Client: The target is a bacterial DUF411 domain-containing protein.

Target sequence: MRKTIFTAIASAVMFVGGAAHAATMTVYKSPSCGCCGKWVEHVEKHGFKVTTVPTADVMTVKKTLGVPQSLASCHTTKVGNYVIEGHVPAVDIKRLLATKPKVRGIAVAGMPMGSPGMEHGHHREPYATVAFDAAGKTKVFAQH

Starting minibinder sequence: QNIYYKDLNSEEFKELIKEAYKEIKKLYKEEPLDEEEIYYLLMSFFSKNGYFEIPEKKLKKISKIFLKKLEEEDQ

Predicted starting complex, target first:
């Protein structure tokens, strides 16, 4: 009967769809952080599901998650076993999750003009997404 | 408090506002800036100096004051 064949095909599609389900991000930010919202919109447009955790002491979160002080930004995000610090472009997060390098996370230090959530007018500055390990050693992950 | 919740009433921050004005004035001499662009330039400048969590209302107020001063000085 043709009905049995369609059931098997649907099951195979569901297994592939499960591998492509939206990665969930937990974003730790101060209630007063205005630019964090625009970054959240950016990653949501790129397929990430975001849970925001209002956090009075973001510094303790950064220390606990191993963010080097020199790479600190306005918000800290966890996705899987990785830490995402600041206004990291979604394309870099997708490459991180696809290649699964042996790092603690990736960061964009500060809030560079032209990074996601910091886009306005024609003024734009070069910036890097930097990978960091548990020892705080860094390596350029992407140039923008 | 942590090191990222810096005192916005300190003399250190007041001096930083003066430095931000000098930097933005250099850009203004080369091209017109509107209030919203000054707002983002200020946010980026302060973040490089460890101030990540300036309230939106305060930063908009500083942006408005900067634009008014730049327009007055340009005359």
């Amino acid at each position: 009967m043709r009905k049995t064949i369609f059931t098997a095909i649907a099951s195979a599609v569901m297994f592939v769809g499960g591998a492509a389900h939206a990665a969930t991000m937990t974003v730790y930010k101060s209630p007063s952080c205005g630019c964090c919202g625009k970054w959240v919109e950016h990653v949501e447009k790129h397929g990430f599901k975001v849970t925001t955790v209002p956090t009075a002491d973001v510094m303790t979160v950064k220390k606990t998650l191993g963010v080097p002080q020199s790479l600190a930004s306005c918000h800290t995000t966890k996705v899987g076993n990785y830490v995402i610090e600041g206004h990291v472009p979604a394309v870099d997060i997708k490459r991180l999750l696809a290649t699964k390098p042996k790092v603690r996370g990736i960061a964009v230090a500060g809030m560079p003009m032209g990074s996601p959530g910091m886009e306005h007018g024609h003024h734009r500055e070069p910036y890097a997404t930097v990978a960091f390990d548990a020892a705080g050693k860094t390596k350029v992950f992407a140039q923008h | 408090q942590n090191i990222y919740y810096k005192d916005l009433n300190s003399e250190e921050f007041k001096e930083l506002i003066k430095e931000a004005y000098k930097e933005i004035k250099k850009l203004y001499k080369e091209e017109p800036l509107d209030e919203e662009e000054i707002y983002y330039l200020l946010m980026s400048f302060f973040s490089k100096n460890g101030y990540f969590e300036i309230p939106e209302k305060k930063l908009k107020k500083i942006s408005k004051i900067f634009l008014k001063k730049l327009e007055e000085e340009d005359q």

Consultant: Every structure and every effect on binding described here comes from computation rather than experiment.

Client: The first step is K48→R + D74→F in the binder. What happens?

Consultant: Predicted binding is essentially unchanged. In helix 2, arginine keeps the salt bridge that lysine makes with target E125, so either positive side chain seems to serve. Binder position 74, in helix 3, has no lasting target contact in either form. The starting sequence remains the working design.

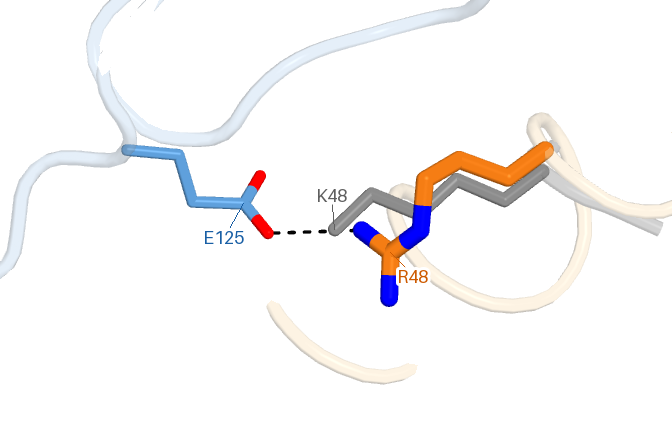
K48→R beside target E125, with the old side chain gray, the new one orange and target residues blue. Each close-up shows one of several predicted models, with close polar atoms joined by dashes; the discussion ignores those that don't recur across predictions.

Client: What about D34→N + E36→D + S44→G + E53→F?

Consultant: Predicted binding is sharply reduced, and the variant cannot be placed reliably on the target. In the working design, S44 hydrogen-bonds to target E125 and the M111 backbone, E53 hydrogen-bonds to target S30, and E36 and D34 lie by target H120. Glycine and phenylalanine cannot make those side-chain bonds, a plausible cause, though no single substitution can be blamed.

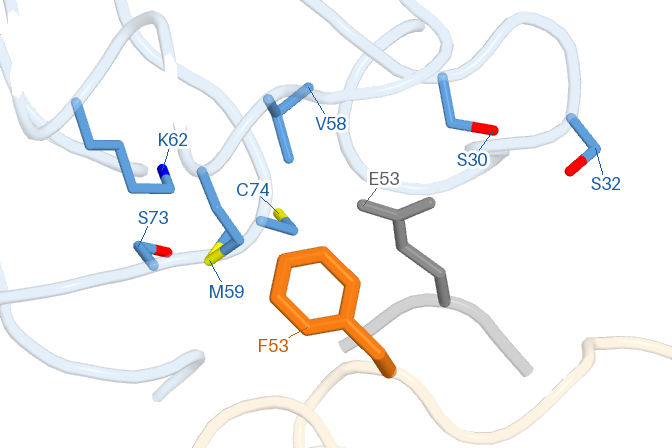
E53→F near target S30, S32, S73 and C74.

Client: And N2→Y + K69→R?

Consultant: This leaves predicted binding about the same. N2, in the binder's opening loop, touches only target M59. Tyrosine also reaches target K62, K63 and Q69 and hydrogen-bonds to the V67 backbone, while binder I3 loses its contact with M59. Position 69 in the binder's helix 3 stays off the interface. Extra contacts need not bring a gain, and neither substitution is kept.

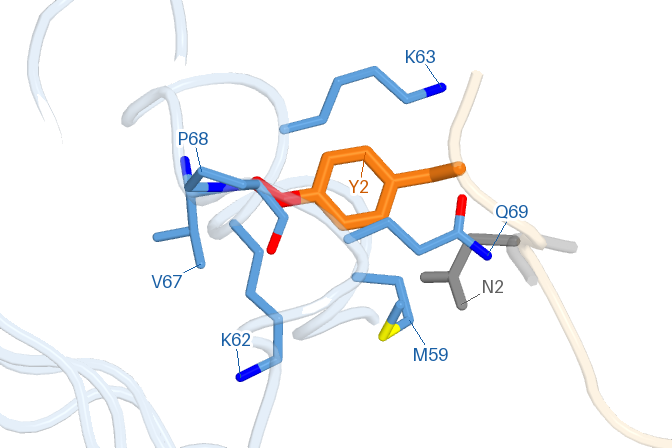
N2→Y among target M59, K62, V67 and Q69, with the old binder overlaid on the new pose.

Client: How does E37→D + F52→L fare?

Consultant: Again predicted binding hardly moves, so the working design stands. D37 in helix 2 adds hydrogen bonds to target H120, which glutamate simply rests against. At loop position 52, leucine keeps the ring's contacts with target A72 and S73 but misses C74. A gain and a loss may be cancelling.

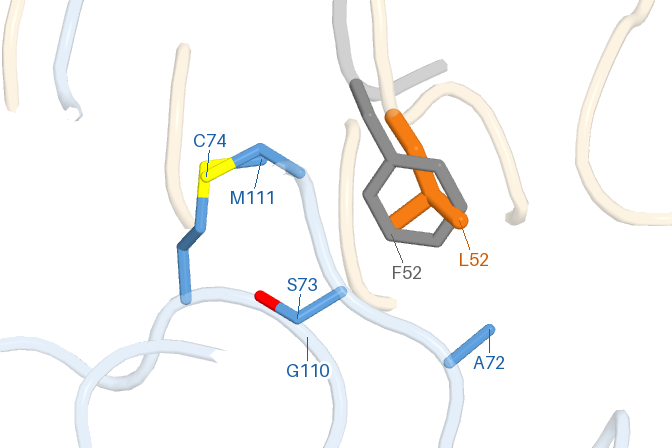
F52→L beside target A72, S73 and C74.

Client: What do two methionines do, S47→M + F52→M?

Consultant: They reduce predicted binding and are dropped. S47 in helix 2 sits against target G110 and M111 and hydrogen-bonds to the M111 backbone. Methionine gives up that bond and extends to target C74, which position 52 no longer reaches. A long side chain may be awkward so near the target backbone, although losing the aromatic ring could also matter.

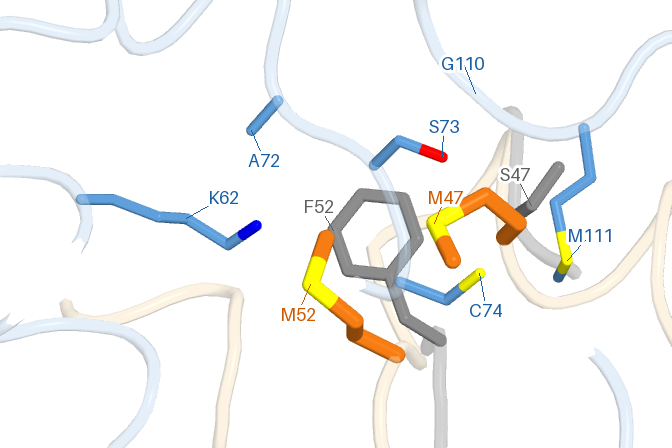
S47→M + F52→M with target A72, S73, C74, G110 and M111.

Client: Next is Y5→F + N9→I + L41→I + F52→Y.

Consultant: There is no real change in predicted binding, and nothing carries forward. Y52 keeps phenylalanine's contacts with target A72, S73 and C74 and adds M59, so either ring appears to fit. I41 in helix 2 only grazes target M113 and H123, where leucine packs. The binder's new loop residues F5 and I9 make no steady target contact.

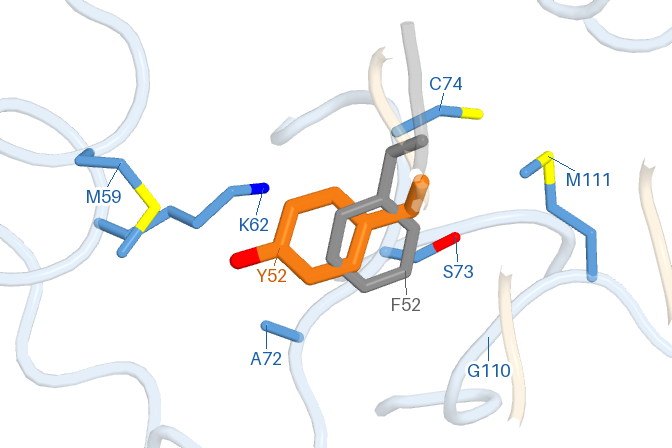
F52→Y near target M59, A72, S73 and C74.

Client: And L27→F + S44→E + F52→Y + I54→V?

Consultant: Predicted binding is reduced, so these are set aside. Binder S44 hydrogen-bonds to target E125, whereas glutamate brings a negative charge close to that acid, making repulsion a likely contributor. F27 in helix 1 still meets target H123, Y52 keeps the ring's usual partners, and binder position 54 stays off the interface.

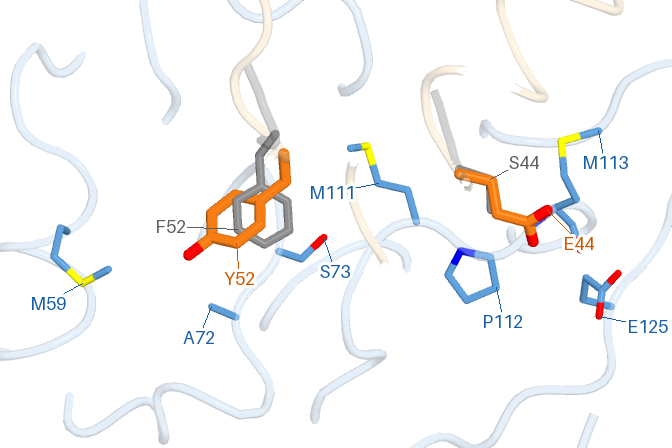
S44→E + F52→Y with target A72, S73, P112, M113 and E125.

Client: What comes of Y4→M + Y5→M + D34→T + E37→N?

Consultant: Predicted binding stays roughly level. M4 holds on to target M59 but loses tyrosine's contact with K62. Binder positions 5 and 34 shed contacts that are faint already, and N37 merely brushes target H120 and G121. These positions seem fairly tolerant here, but the working design stays as it is.

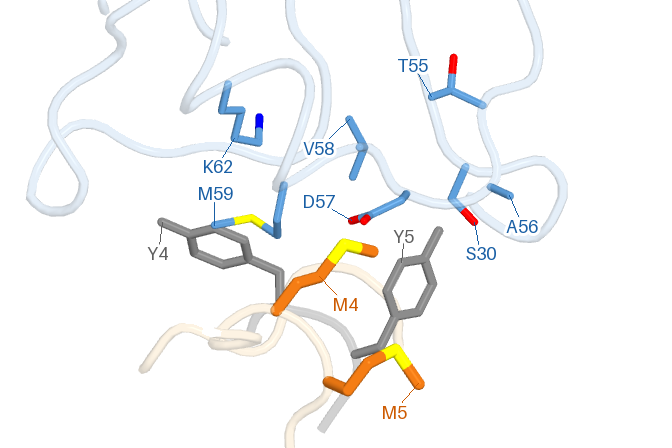
Y4→M + Y5→M beside target A56, V58, M59 and K62.

Client: How about E36→N + Y40→A + L41→Y + K48→Y?

Consultant: That reduces predicted binding and is not kept. Binder Y40 spans target M113, M118 and H120, while alanine reaches only H120. Y48 touches target P112 and E125 but cannot form lysine's salt bridge, Y41 loses target H123, and N36 loosens from H120. Helix 2 thus gives up both nonpolar packing and a charge pair, and either loss could contribute.

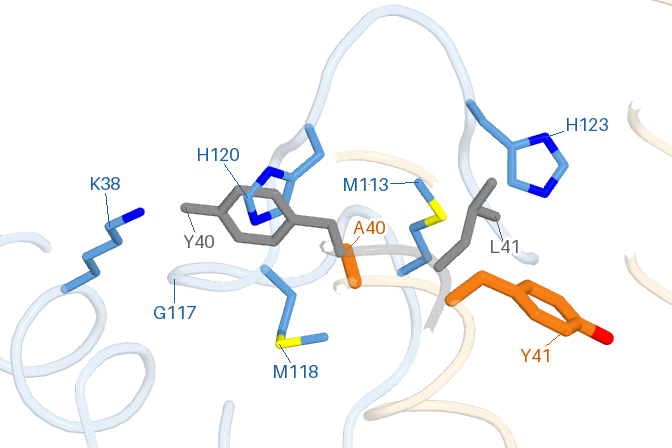
Y40→A + L41→Y facing target M113, M118, H120 and H123.

Client: What does E37→G + E53→Q do?

Consultant: Predicted binding is effectively unchanged, and so the working design holds. G37 trades side-chain packing on target H120 for a backbone hydrogen bond to it. Q53 bonds to the backbone of target C74 instead of to S30. Neither glutamate's charge looks essential.

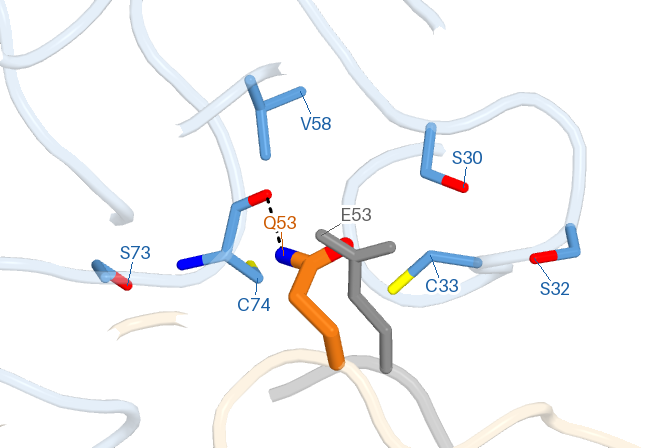
E53→Q near target S30, S32 and C74.

Client: And Y4→R + D34→R + E37→K + F52→Y?

Consultant: Predicted binding is greatly reduced, and the variant is discarded. It has no trustworthy pose, so new contacts cannot explain the result. Y52 is tolerated in an earlier step, as are uncharged replacements at binder positions 4, 34 and 37. I therefore suspect the added positive charges, at sites that otherwise face target M59, K62 and H120.

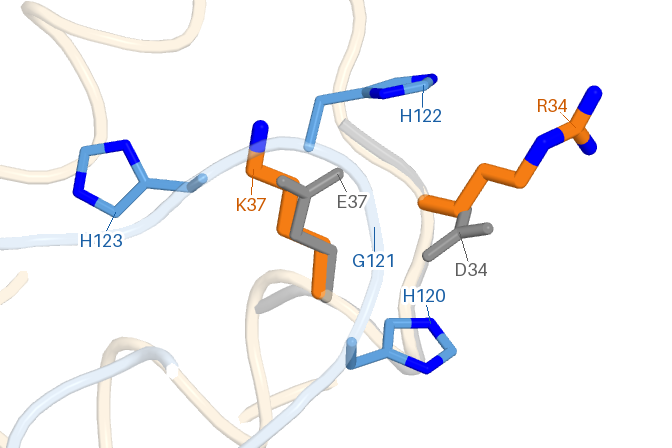
D34→R + E37→K by target H120, G121, H122 and H123, with the variant overlaid on the earlier design's pose.

Client: What about E37→L + M43→F + K48→Q + F52→L?

Consultant: Here predicted binding is reduced, and none is kept. F43 in helix 2 meets the same target residues as methionine, C35, M111 and M118, and L37 keeps target H120 while adding H123. However, Q48 loses the salt bridge to target E125, and L52 loses target C74. Since L52 also appears in a neutral step, the missing charge pair is a reasonable suspect, though the bulkier F43 is not cleared.

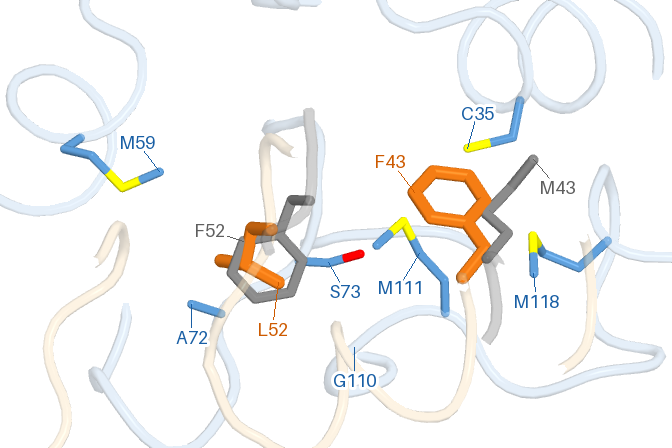
M43→F + F52→L with target C35, A72, S73, M111 and M118.

Client: How does N2→Y + K48→R + E53→D + S63→A fare?

Consultant: Predicted binding is improved, and this becomes the working design. The shorter D53 hydrogen-bonds to target S32 as well as S30. Position 2 moves from target M59 to Q69, R48 preserves the salt bridge with target E125, and A63 in helix 3 is off the interface. Y2 and R48 each appear earlier without a gain, which points toward D53, A63 or the combination.

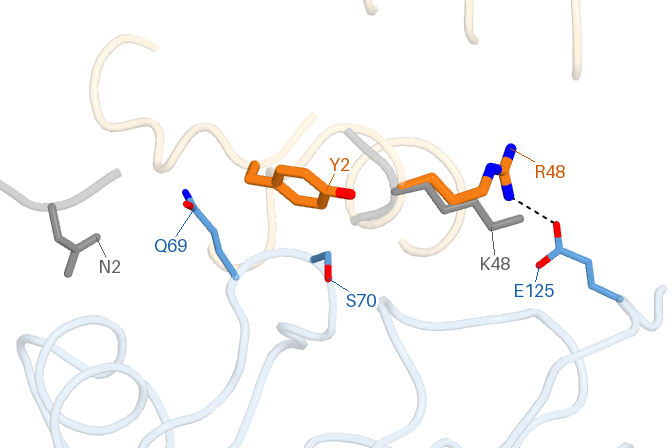
N2→Y + K48→R with target Q69, S70 and E125, the old binder overlaid on the new pose.

Client: From there, what does E36→K + S47→V do?

Consultant: It reduces predicted binding, so neither is adopted. K36 lies against target H120 as glutamate does, but with the opposite charge. V47 adds a contact with target S73 and loses serine's bond to the M111 backbone. Nearby, binder M43 loses target M118, and S44 its bond to target E125. The branched valine may be nudging helix 2 out of place.

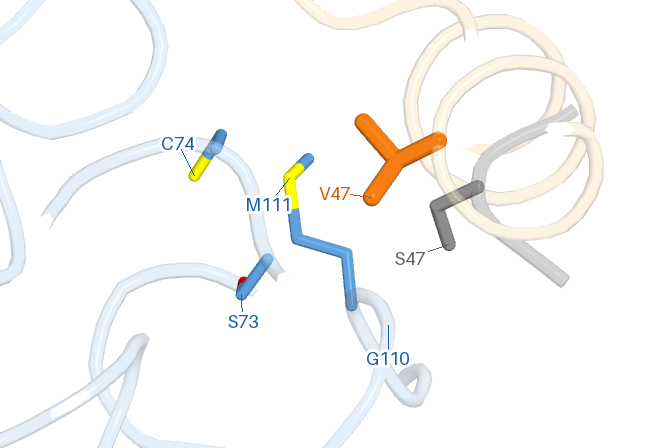
S47→V beside target S73, C74, G110 and M111.

Client: And E19→L + S47→G?

Consultant: Predicted binding is greatly improved, and both substitutions join the working design. Position 19 in helix 1 has no steady target contact before or after. G47 only skims target G110 and M111, without serine's hydrogen bond. Elsewhere, binder Q1 gains a backbone bond with target Q69, Y2 shifts from Q69 to target V58, and Y4 bonds to target D57, while D53 loses its bond to target S30.

Given the methionine and valine results, I infer that having no side chain at 47 lets the binder settle better. Still, no step isolates glycine, and L19 might help through the binder's own fold.

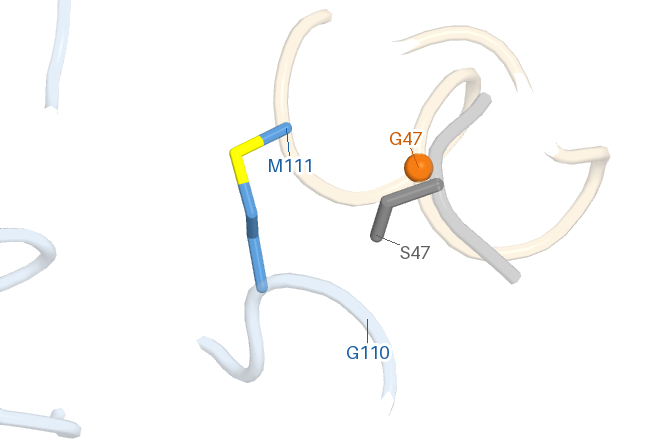
S47→G next to target G110 and M111.

Client: What happens with Y4→A + E31→M + L41→K + Y51→D?

Consultant: Predicted binding is severely reduced, with no dependable pose, and the set is rejected. In the working design, Y4 packs and hydrogen-bonds along target D57, V58 and M59, and alanine removes that ring. K41 puts a charge where leucine meets target M113 and H123. Binder loop residues E31 and Y51 only lightly touch the target, but replacing them could affect the fold. The causes cannot be separated.

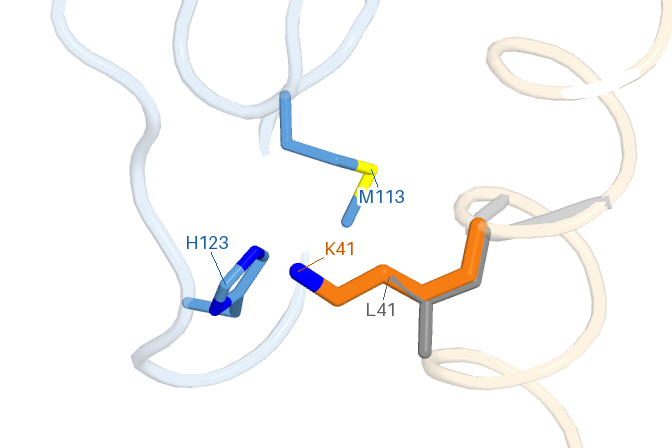
L41→K by target M113 and H123, with the variant overlaid on the earlier design's pose.

Client: Which design is best overall?

Consultant: The one carrying N2→Y + E19→L + S47→G + K48→R + E53→D + S63→A. Its predicted binding is greatly improved over the start, and its interface is modelled with confidence.

Final sequence: QYIYYKDLNSEEFKELIKLAYKEIKKLYKEEPLDEEEIYYLLMSFFGRNGYFDIPEKKLKKIAKIFLKKLEEEDQ

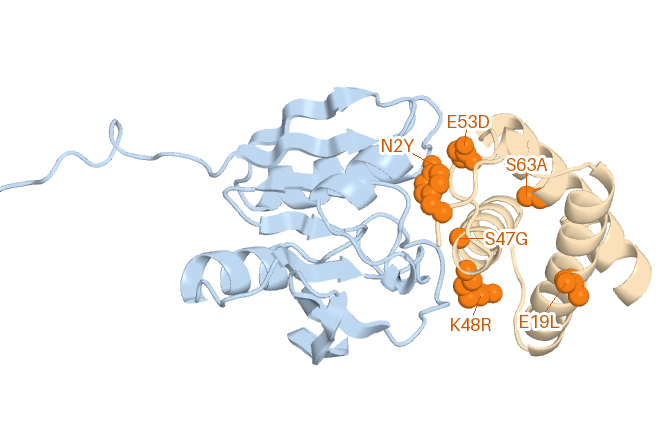
The whole final complex, with the target pale blue, the binder pale orange and side chains that differ from the start as orange spheres.

Client: So what does this target want from a binder?

Consultant: The predictions favor a helix that covers the target's methionines with nonpolar or aromatic side chains: binder Y40 on target M113 and M118, L41 on target M113 and H123, and M43 on target C35 and M118. Along that helix they favor a small hydrogen-bonding serine at 44, glycine at 47 opposite target G110 and M111, and arginine or lysine at 48 to pair with target E125.

In the binder's loops, the favored design has an aromatic ring at 52 against target A72, S73 and C74, aspartate at 53 by target S32, and tyrosines at 2 and 4 around target V58 and M59.

The predictions argue against bulk at binder position 47, an acid at 44, losing the charge at 48 or the ring at 40, and adding positive residues opposite the target's H120 to H123 loop. Because every step combines substitutions, each of these preferences remains an inference.